# Fitting a helical minibinder to holo-[acyl-carrier-protein] synthase

This site on holo-[acyl-carrier-protein] synthase from Thermodesulfobacteriota mixes aromatic and aliphatic side chains with arginines and lysine. The chemical problem is to cover the oily surface while giving the nearby charges something in return for the water they lose.

Target sequence: MDLIGIGIDLVYIPRIQRLLNQYGERFLRKIFSEEEIEYSLKRKNTAFHLASSFASKEAFFKAVGGYSPFSFKEIILKRDFEKGTPFLELKGKAEEIFKKRGGKKILLALSHENEYTISIVVILGKLK

Starting binder, 63 residues: MTPDERLLRPLDRIEPRLVEGFLDSDDLIAEQLLWRGAMRAARRMERAEARIRRAARRRSGER

Predicted complex (target, then binder):
Amino acid sequence: MDLIGIGIDLVYIPRIQRLLNQYGERFLRKIFSEEEIEYSLKRKNTAFHLASSFASKEAFFKAVGGYSPFSFKEIILKRDFEKGTPFLELKGKAEEIFKKRGGKKILLALSHENEYTISIVVILGKLK
Amino acid sequence: MTPDERLLRPLDRIEPRLVEGFLDSDDLIAEQLLWRGAMRAARRMERAEARIRRAARRRSGER
């Protein structure tokens, strides 16, 4: 498989906490799927999990070229319950653009330190 | 008010306006532009706050 694209995003977690505090459900519903919201609210470090989800969405935007007219909610950070492995699920226009670019597989890596979380997205497939 | 604190005041007004625009938008292109503008403003604000904290530490006589 060929490298279709790569994206990386670094997110300052307190910024996400401020937005959550200021805007509540308006902020959550605009960016995150119900699944992402439910997962994050069950954890003691809610802002960290929201920030990791957001960083993954941004990394995907960058990996597909950064000009795509699709919603943040169309890129969903999920966890394999048995293994805990994070992965991205695509919907709508995000999925369409991924396929148009020749995408076949998404690799995702997450890391965090102090007040920052980072996400890397690698798209593999067949160049067109 | 210190010069650094004066610089911070305009940034306090910009981010909320851009975030509100993002939250209210129903145009995907406008959403992306407003959000990215909001995040740029937030990063500038965060950098300015860090400079203010460094300056305050120096005035208190800490190393």

All structures and outcomes here come from computation, and none has been measured. Mutations are always in the binder, and each variant is built from and compared with the best design so far.

In the starting model, binder helix 1 lies against target L19, Y23, R26 and K30. Helix 2 sets W35 among target L19, I31, F54 and F72, then continues toward target R15 and R18.

## Helix 1 and the connecting loop

The first variant changes E to R at position 15, where the glutamate only grazes target R18 and L19. Predicted affinity falls sharply, and no reliable binding pose emerges. Repulsion from target R18 is plausible in this sequence, but such faint contacts do not explain so large a loss.

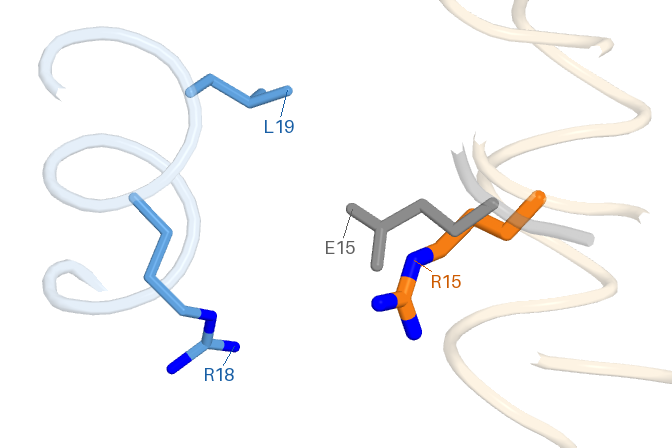
E to R at position 15 near target R18 and L19, with the old side chain gray, the new one orange and target residues blue. Throughout, dashed lines are the polar contacts of just the one model drawn; the text goes by what most predictions agree on, which may be fewer bonds.

Next come E to D at position 15, F to V at position 22 and E to R at position 46. E15 is peripheral, F22 rests on target K30, I31 and F72, and E46 touches target Y12 and pairs with target R15 and R18. The variant scores far below the start and cannot be placed with confidence. Lost aromatic packing and a charge reversal facing arginines are both likely costs.

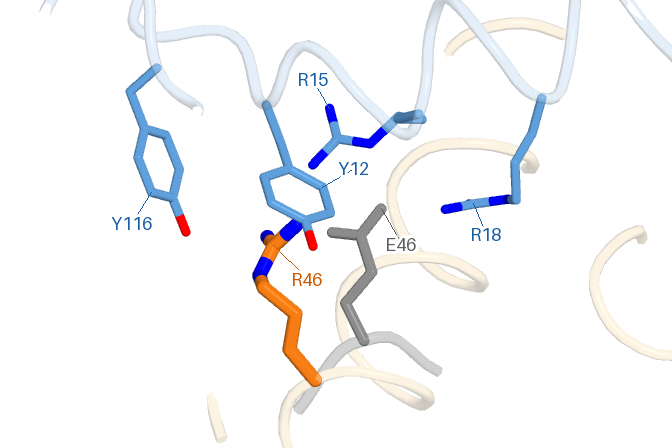
E to R at position 46, overlaid on the earlier pose, with target Y12, R15, R18 and Y116.

S to A at position 25 alters a loop residue with a backbone hydrogen bond to target K30. The calculation strongly disfavors it, giving no dependable pose. Alanine has the same backbone groups, so the serine may matter by shaping the loop.

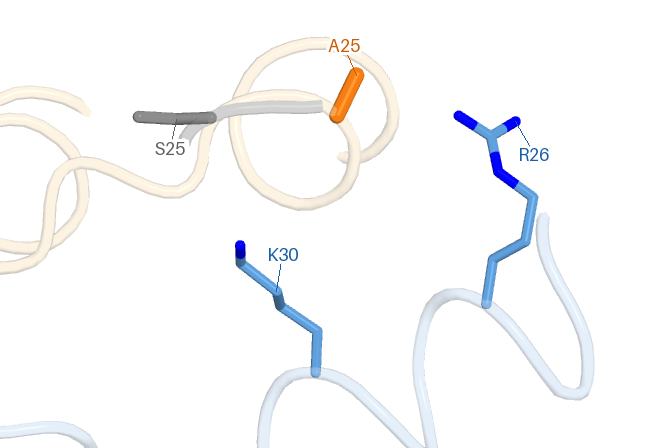
S to A at position 25, superimposed on the earlier pose beside target R26 and K30.

V to Y at position 19 replaces a valine nestled against target L19 and Y23. The predicted effect is strongly negative, and the binding mode becomes uncertain. A large ring may not fit where the helix approaches the target so closely.

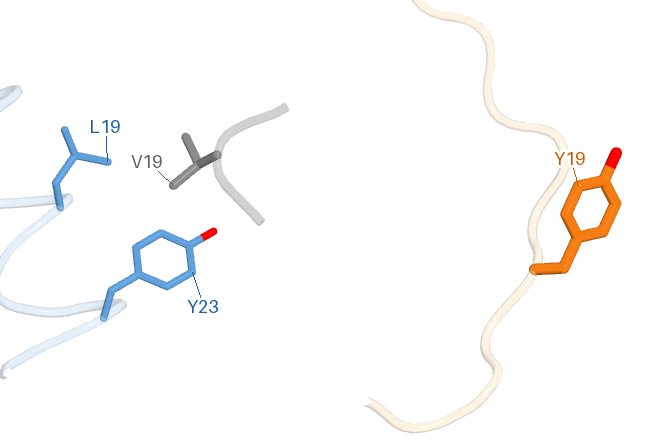
V to Y at position 19, laid onto the earlier pose with target L19 and Y23.

## Beside target K30 and Y23

E to Q at position 31 neutralizes a glutamate that lies against target K30 and forms a salt bridge with it. Predicted affinity rises, making this the best design so far. Q31 keeps the packing without the bridge, binder L23 gains a backbone hydrogen bond to target K30, and binder R13 and I14 reach target Q22 and L19, respectively. The neutral amide may let the lysine settle against the binder's backbone.

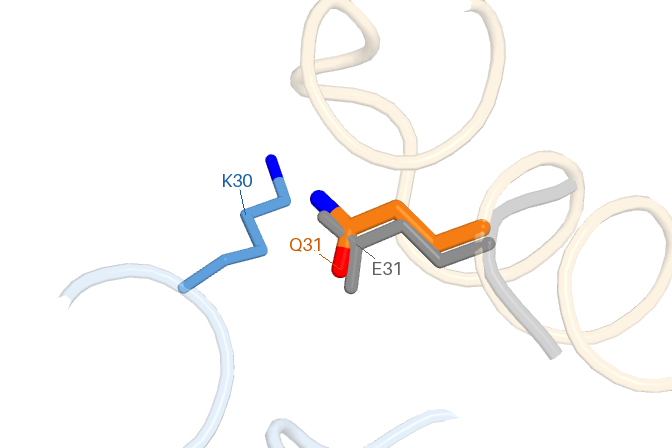
E to Q at position 31 beside target K30.

With Q31 in place, P to S at position 16 replaces a proline that just brushes target Y23. The variant scores above the best design so far and is kept. Serine makes only light contact with target Q22 and Y23, but binder E15 and E20 gain salt bridges to target R18 and R26. The new R13 and I14 contacts disappear, as does a bridge from binder E49 to target R18. Removing a proline probably lets helix 1 sit differently.

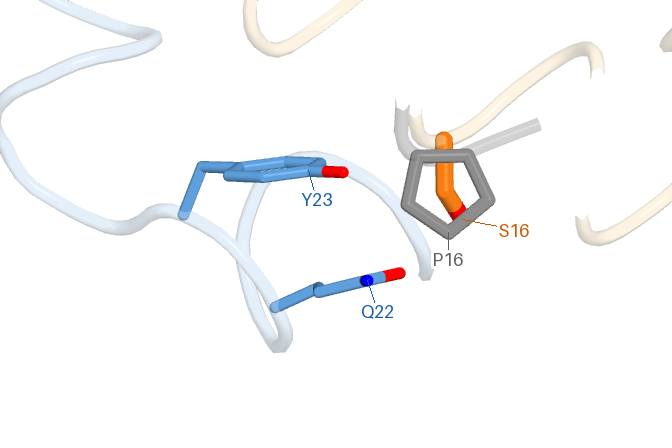
P to S at position 16 near target Q22 and Y23.

The next variant combines L to V at position 28, Q to Y at position 31 and E to Y at position 46. L28 covers target F70 and S71, Q31 meets target K30, and E46 engages target Y12 and R15. Predicted affinity falls steeply, with no convincing complex. Shorter reach, crowding of the lysine and a lost charge pair could each contribute.

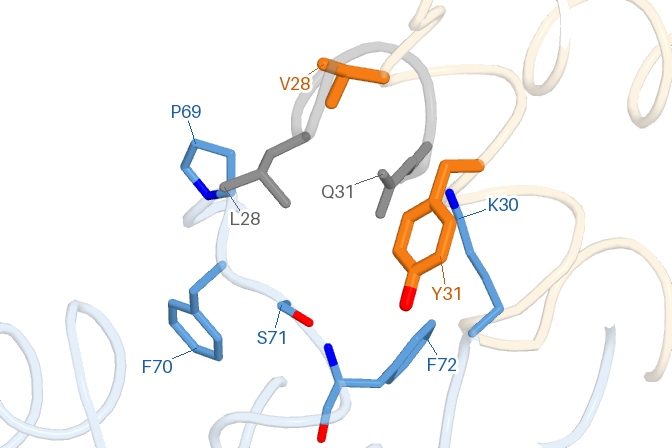
L to V at position 28 and Q to Y at position 31, overlaid on the earlier pose with target K30, P69, F70, S71 and F72.

Another combines R to A at position 13, Q to D at position 31 and A to P at position 48. Only Q31 has a persistent partner, target K30. The calculation heavily disfavors the set, leaving the pose unresolved. Proline probably disrupts helix 2, and aspartate may be too short to lie along the lysine.

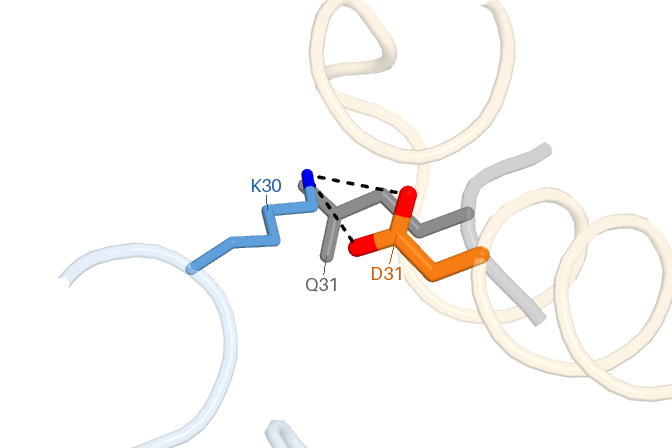
Q to D at position 31 next to target K30.

F to Y at position 22, L to R at position 23 and D to S at position 24 rewrite the end of helix 1. F22 contacts target K30, I31 and F72, L23 lies across target Y23, R26 and K30, and D24 pairs with target R26. The variant scores far below the best design so far and has no reliable placement. Likely problems are a hydroxyl in an oily spot, a positive charge among others, and a missing salt bridge.

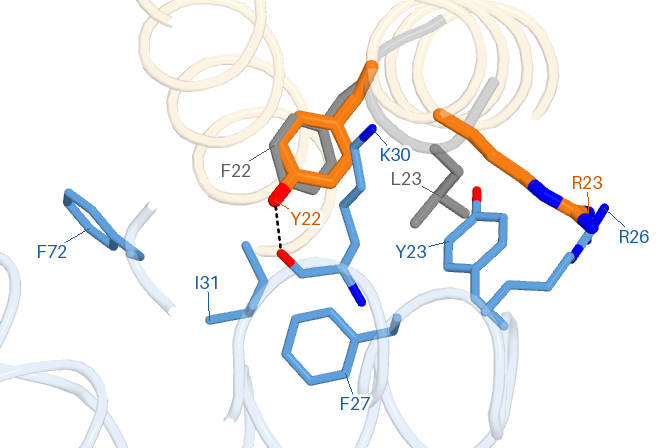
L to R at position 23 and F to Y at position 22 among target Y23, R26, F27, K30, I31 and F72.

## The binder's ends and its charge pairs

R to A at position 9 removes a side chain with no lasting target contact. Predicted affinity is essentially unchanged, and the mutation is not kept. Alanine also stays clear of the target, and a new contact between binder R36 and target F61 brings no evident benefit.

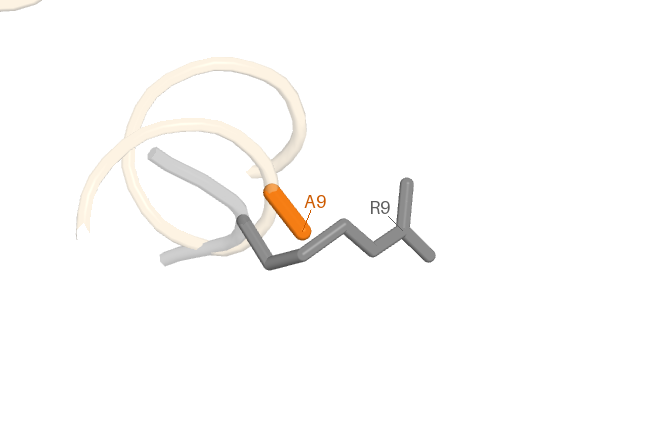
R to A at position 9, with no target residue close enough to draw.

D to P at position 24, S to M at position 25 and R to E at position 36 come together. D24 and R36 form salt bridges with target R26 and E58, while S25 has its backbone bond to target K30. The predicted effect is large and negative, with no trustworthy pose. The loop may be distorted, and E36 would probably repel target E58.

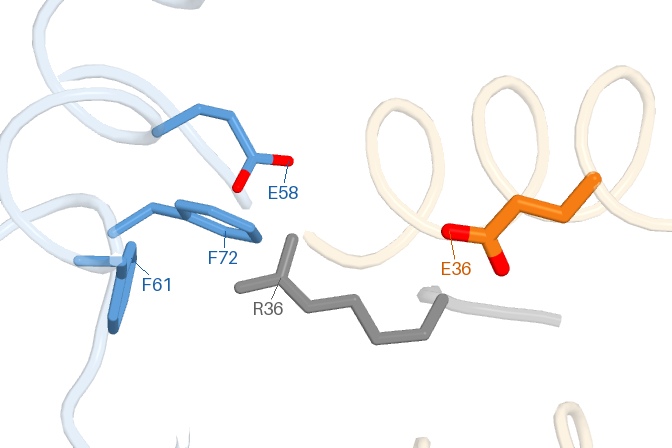
R to E at position 36, placed on the earlier pose with target E58, F61 and F72.

E to D at position 62 shortens a tail residue that has no regular target partner. The variant scores about level and is set aside. Binder R36 again picks up target F61, while D62 remains free, which likely explains the indifference.

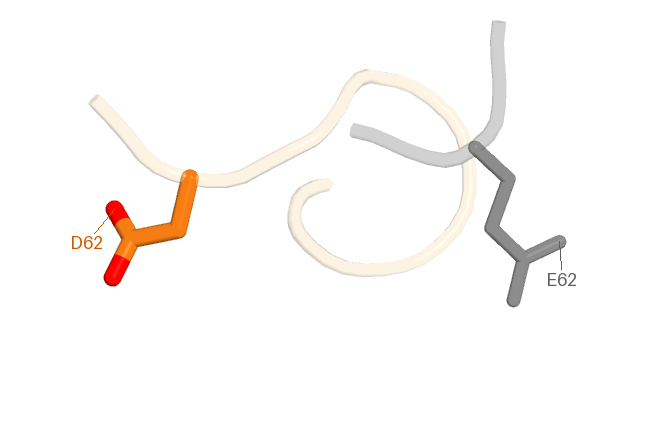
E to D at position 62, with the old binder laid onto the new pose and no target residue within drawing range.

The next set is L to R at position 7, E to A at position 46 and E to R at position 62. Only E46 consistently touches the target, at Y12 and R15. Predicted affinity falls a long way. None of the new residues engages the target, binder E20 loses its bridge to target R26, and binder W35 leaves target I31 and F72. Losing E46 is the obvious suspect, although the added positive charge could also hurt.

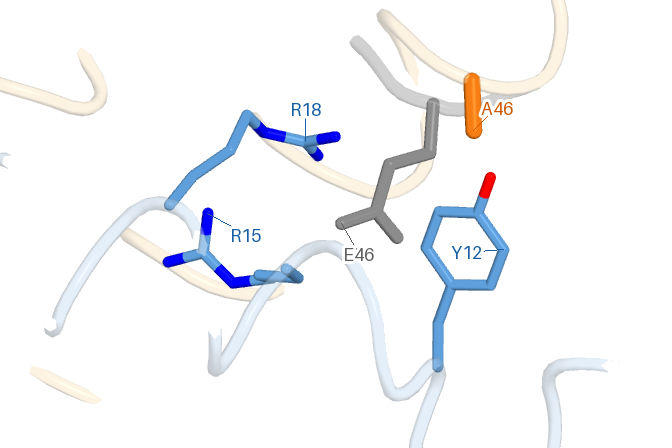
E to A at position 46 near target Y12, R15 and R18.

## Along the target helix from R15 to Y23

P to A at position 10, E to R at position 15 and I to R at position 29 are tried together. P10 has no stable contact, E15 now pairs with target R18, and I29 rests on target P69. The calculation favors this variant, and all three mutations carry forward.

Binder R15 hydrogen-bonds to target Q22, while R29 only skims target P69. Binder Q32 gains a hydrogen bond to the backbone of target G66, and binder E49 regains target R18. The same arginine at position 15 is strongly disfavored in the starting sequence, so context matters. Perhaps a helix without P10 and P16 presents it better, but no single mutation can take the credit.

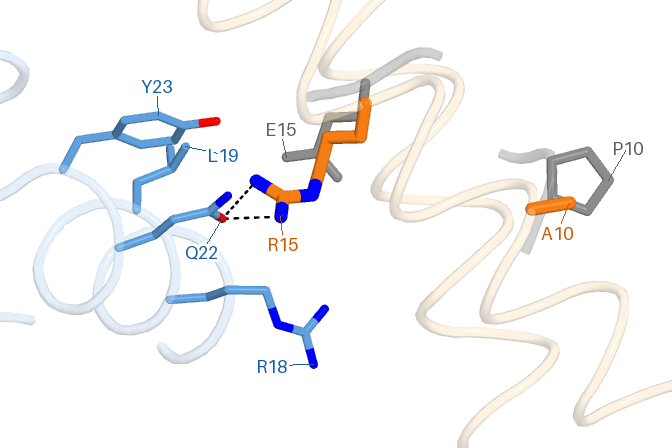
E to R at position 15 and P to A at position 10, with target R18, L19, Q22 and Y23.

Then come V to W at position 19, E to V at position 20 and A to W at position 42. V19 touches target L19 and Y23, E20 meets target Y23 and pairs with target R26, and A42 sits against target R15. The variant scores far below the best design so far.

W19 adds target F27 and W42 adds target L19, but V20 hardly reaches the target. Binder W35 trades target L19 for E58, and binder R15 loses its bond to target Q22. The bulky rings may displace useful contacts, on top of the lost salt bridge.

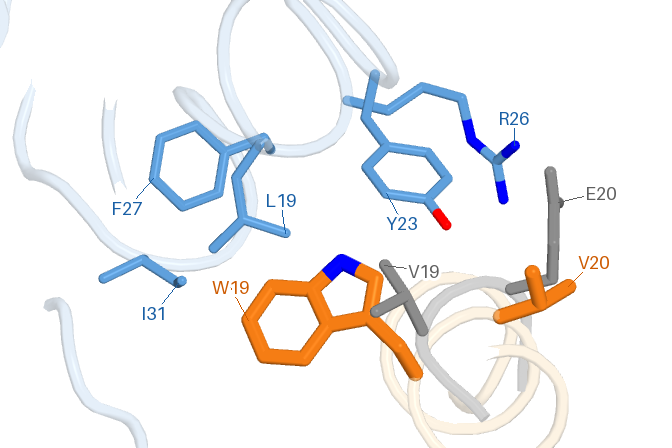
V to W at position 19 and E to V at position 20, with target L19, Y23, R26, F27 and I31.

V to S at position 19, D to N at position 24 and E to P at position 46 alter the packing against target L19 and Y23 and the salt bridges to target R26 and R15. The predicted effect is severely negative, and no clear pose remains. Lost hydrophobic surface, lost charges and a proline in helix 2 are all plausible causes.

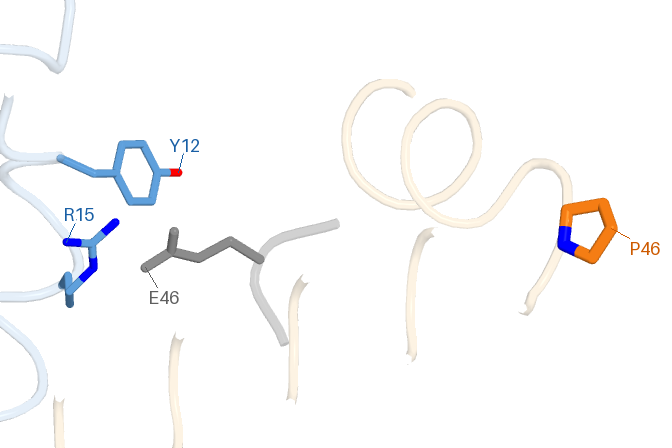
E to P at position 46, superimposed on the earlier pose with target Y12 and R15.

E to Q at position 46 changes only the glutamate that lies against target Y12 and pairs with target R15. Predicted affinity falls. Glutamine still touches target Y12 and hydrogen-bonds to target R15 and Y116, but the salt bridge is gone. With shape nearly conserved, the charge itself appears useful here.

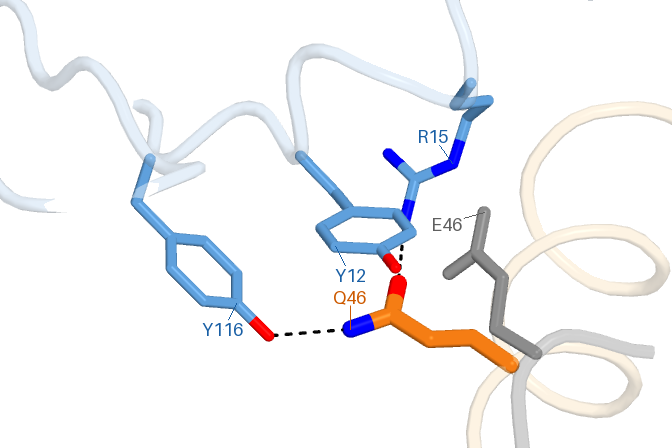
E to Q at position 46 beside target Y12, R15 and Y116.

L to T at position 23 replaces the leucine spanning target Y23, R26 and K30. The calculation strongly disfavors it and finds no dependable binding mode. Threonine is probably too short and polar to cover the tyrosine ring and the hydrocarbon stems of the basic residues.

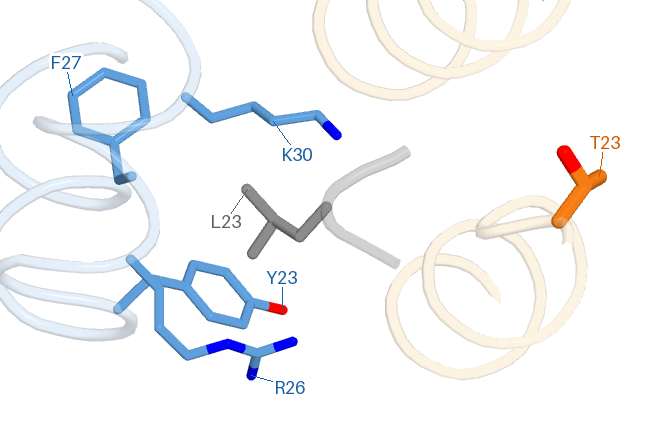
L to T at position 23, overlaid on the earlier pose with target Y23, R26, F27 and K30.

## The whole interface

The best design overall scores far above the start. It carries P to A at position 10, E to R at position 15, P to S at position 16, I to R at position 29 and E to Q at position 31.

Final sequence: MTPDERLLRALDRIRSRLVEGFLDSDDLRAQQLLWRGAMRAARRMERAEARIRRAARRRSGER

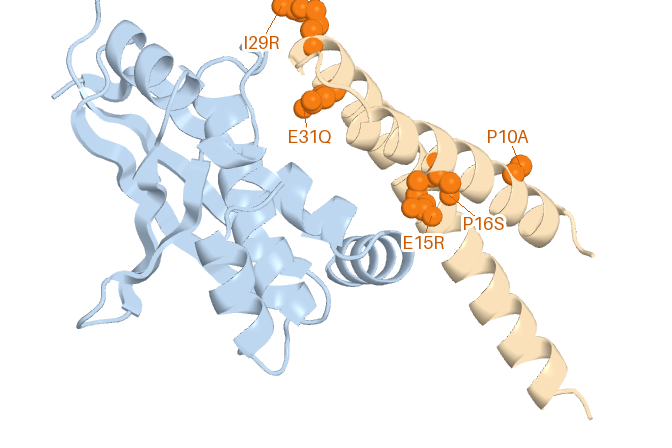
The final complex, with the target pale blue, the binder pale orange and side chains that differ from the start as orange spheres.

The predictions favor a hydrophobic center with compact V19 and full-length L23 against target Y23. Binder F22, L28 and W35 complete the modelled packing, though none is tested alone. Near target K30, they favor serine at position 25 and neutral glutamine at position 31, and in helix 1 they prefer serine to proline at position 16.

Around that center, the favored design pairs binder E20 and D24 with target R26, R36 with target E58, E49 with target R18 and E46 with target R15. The acid at position 46 has the most direct support. The predictions argue against large rings at position 19, polar replacements at position 23, loss of the loop serine and removal of the negative charge at position 46.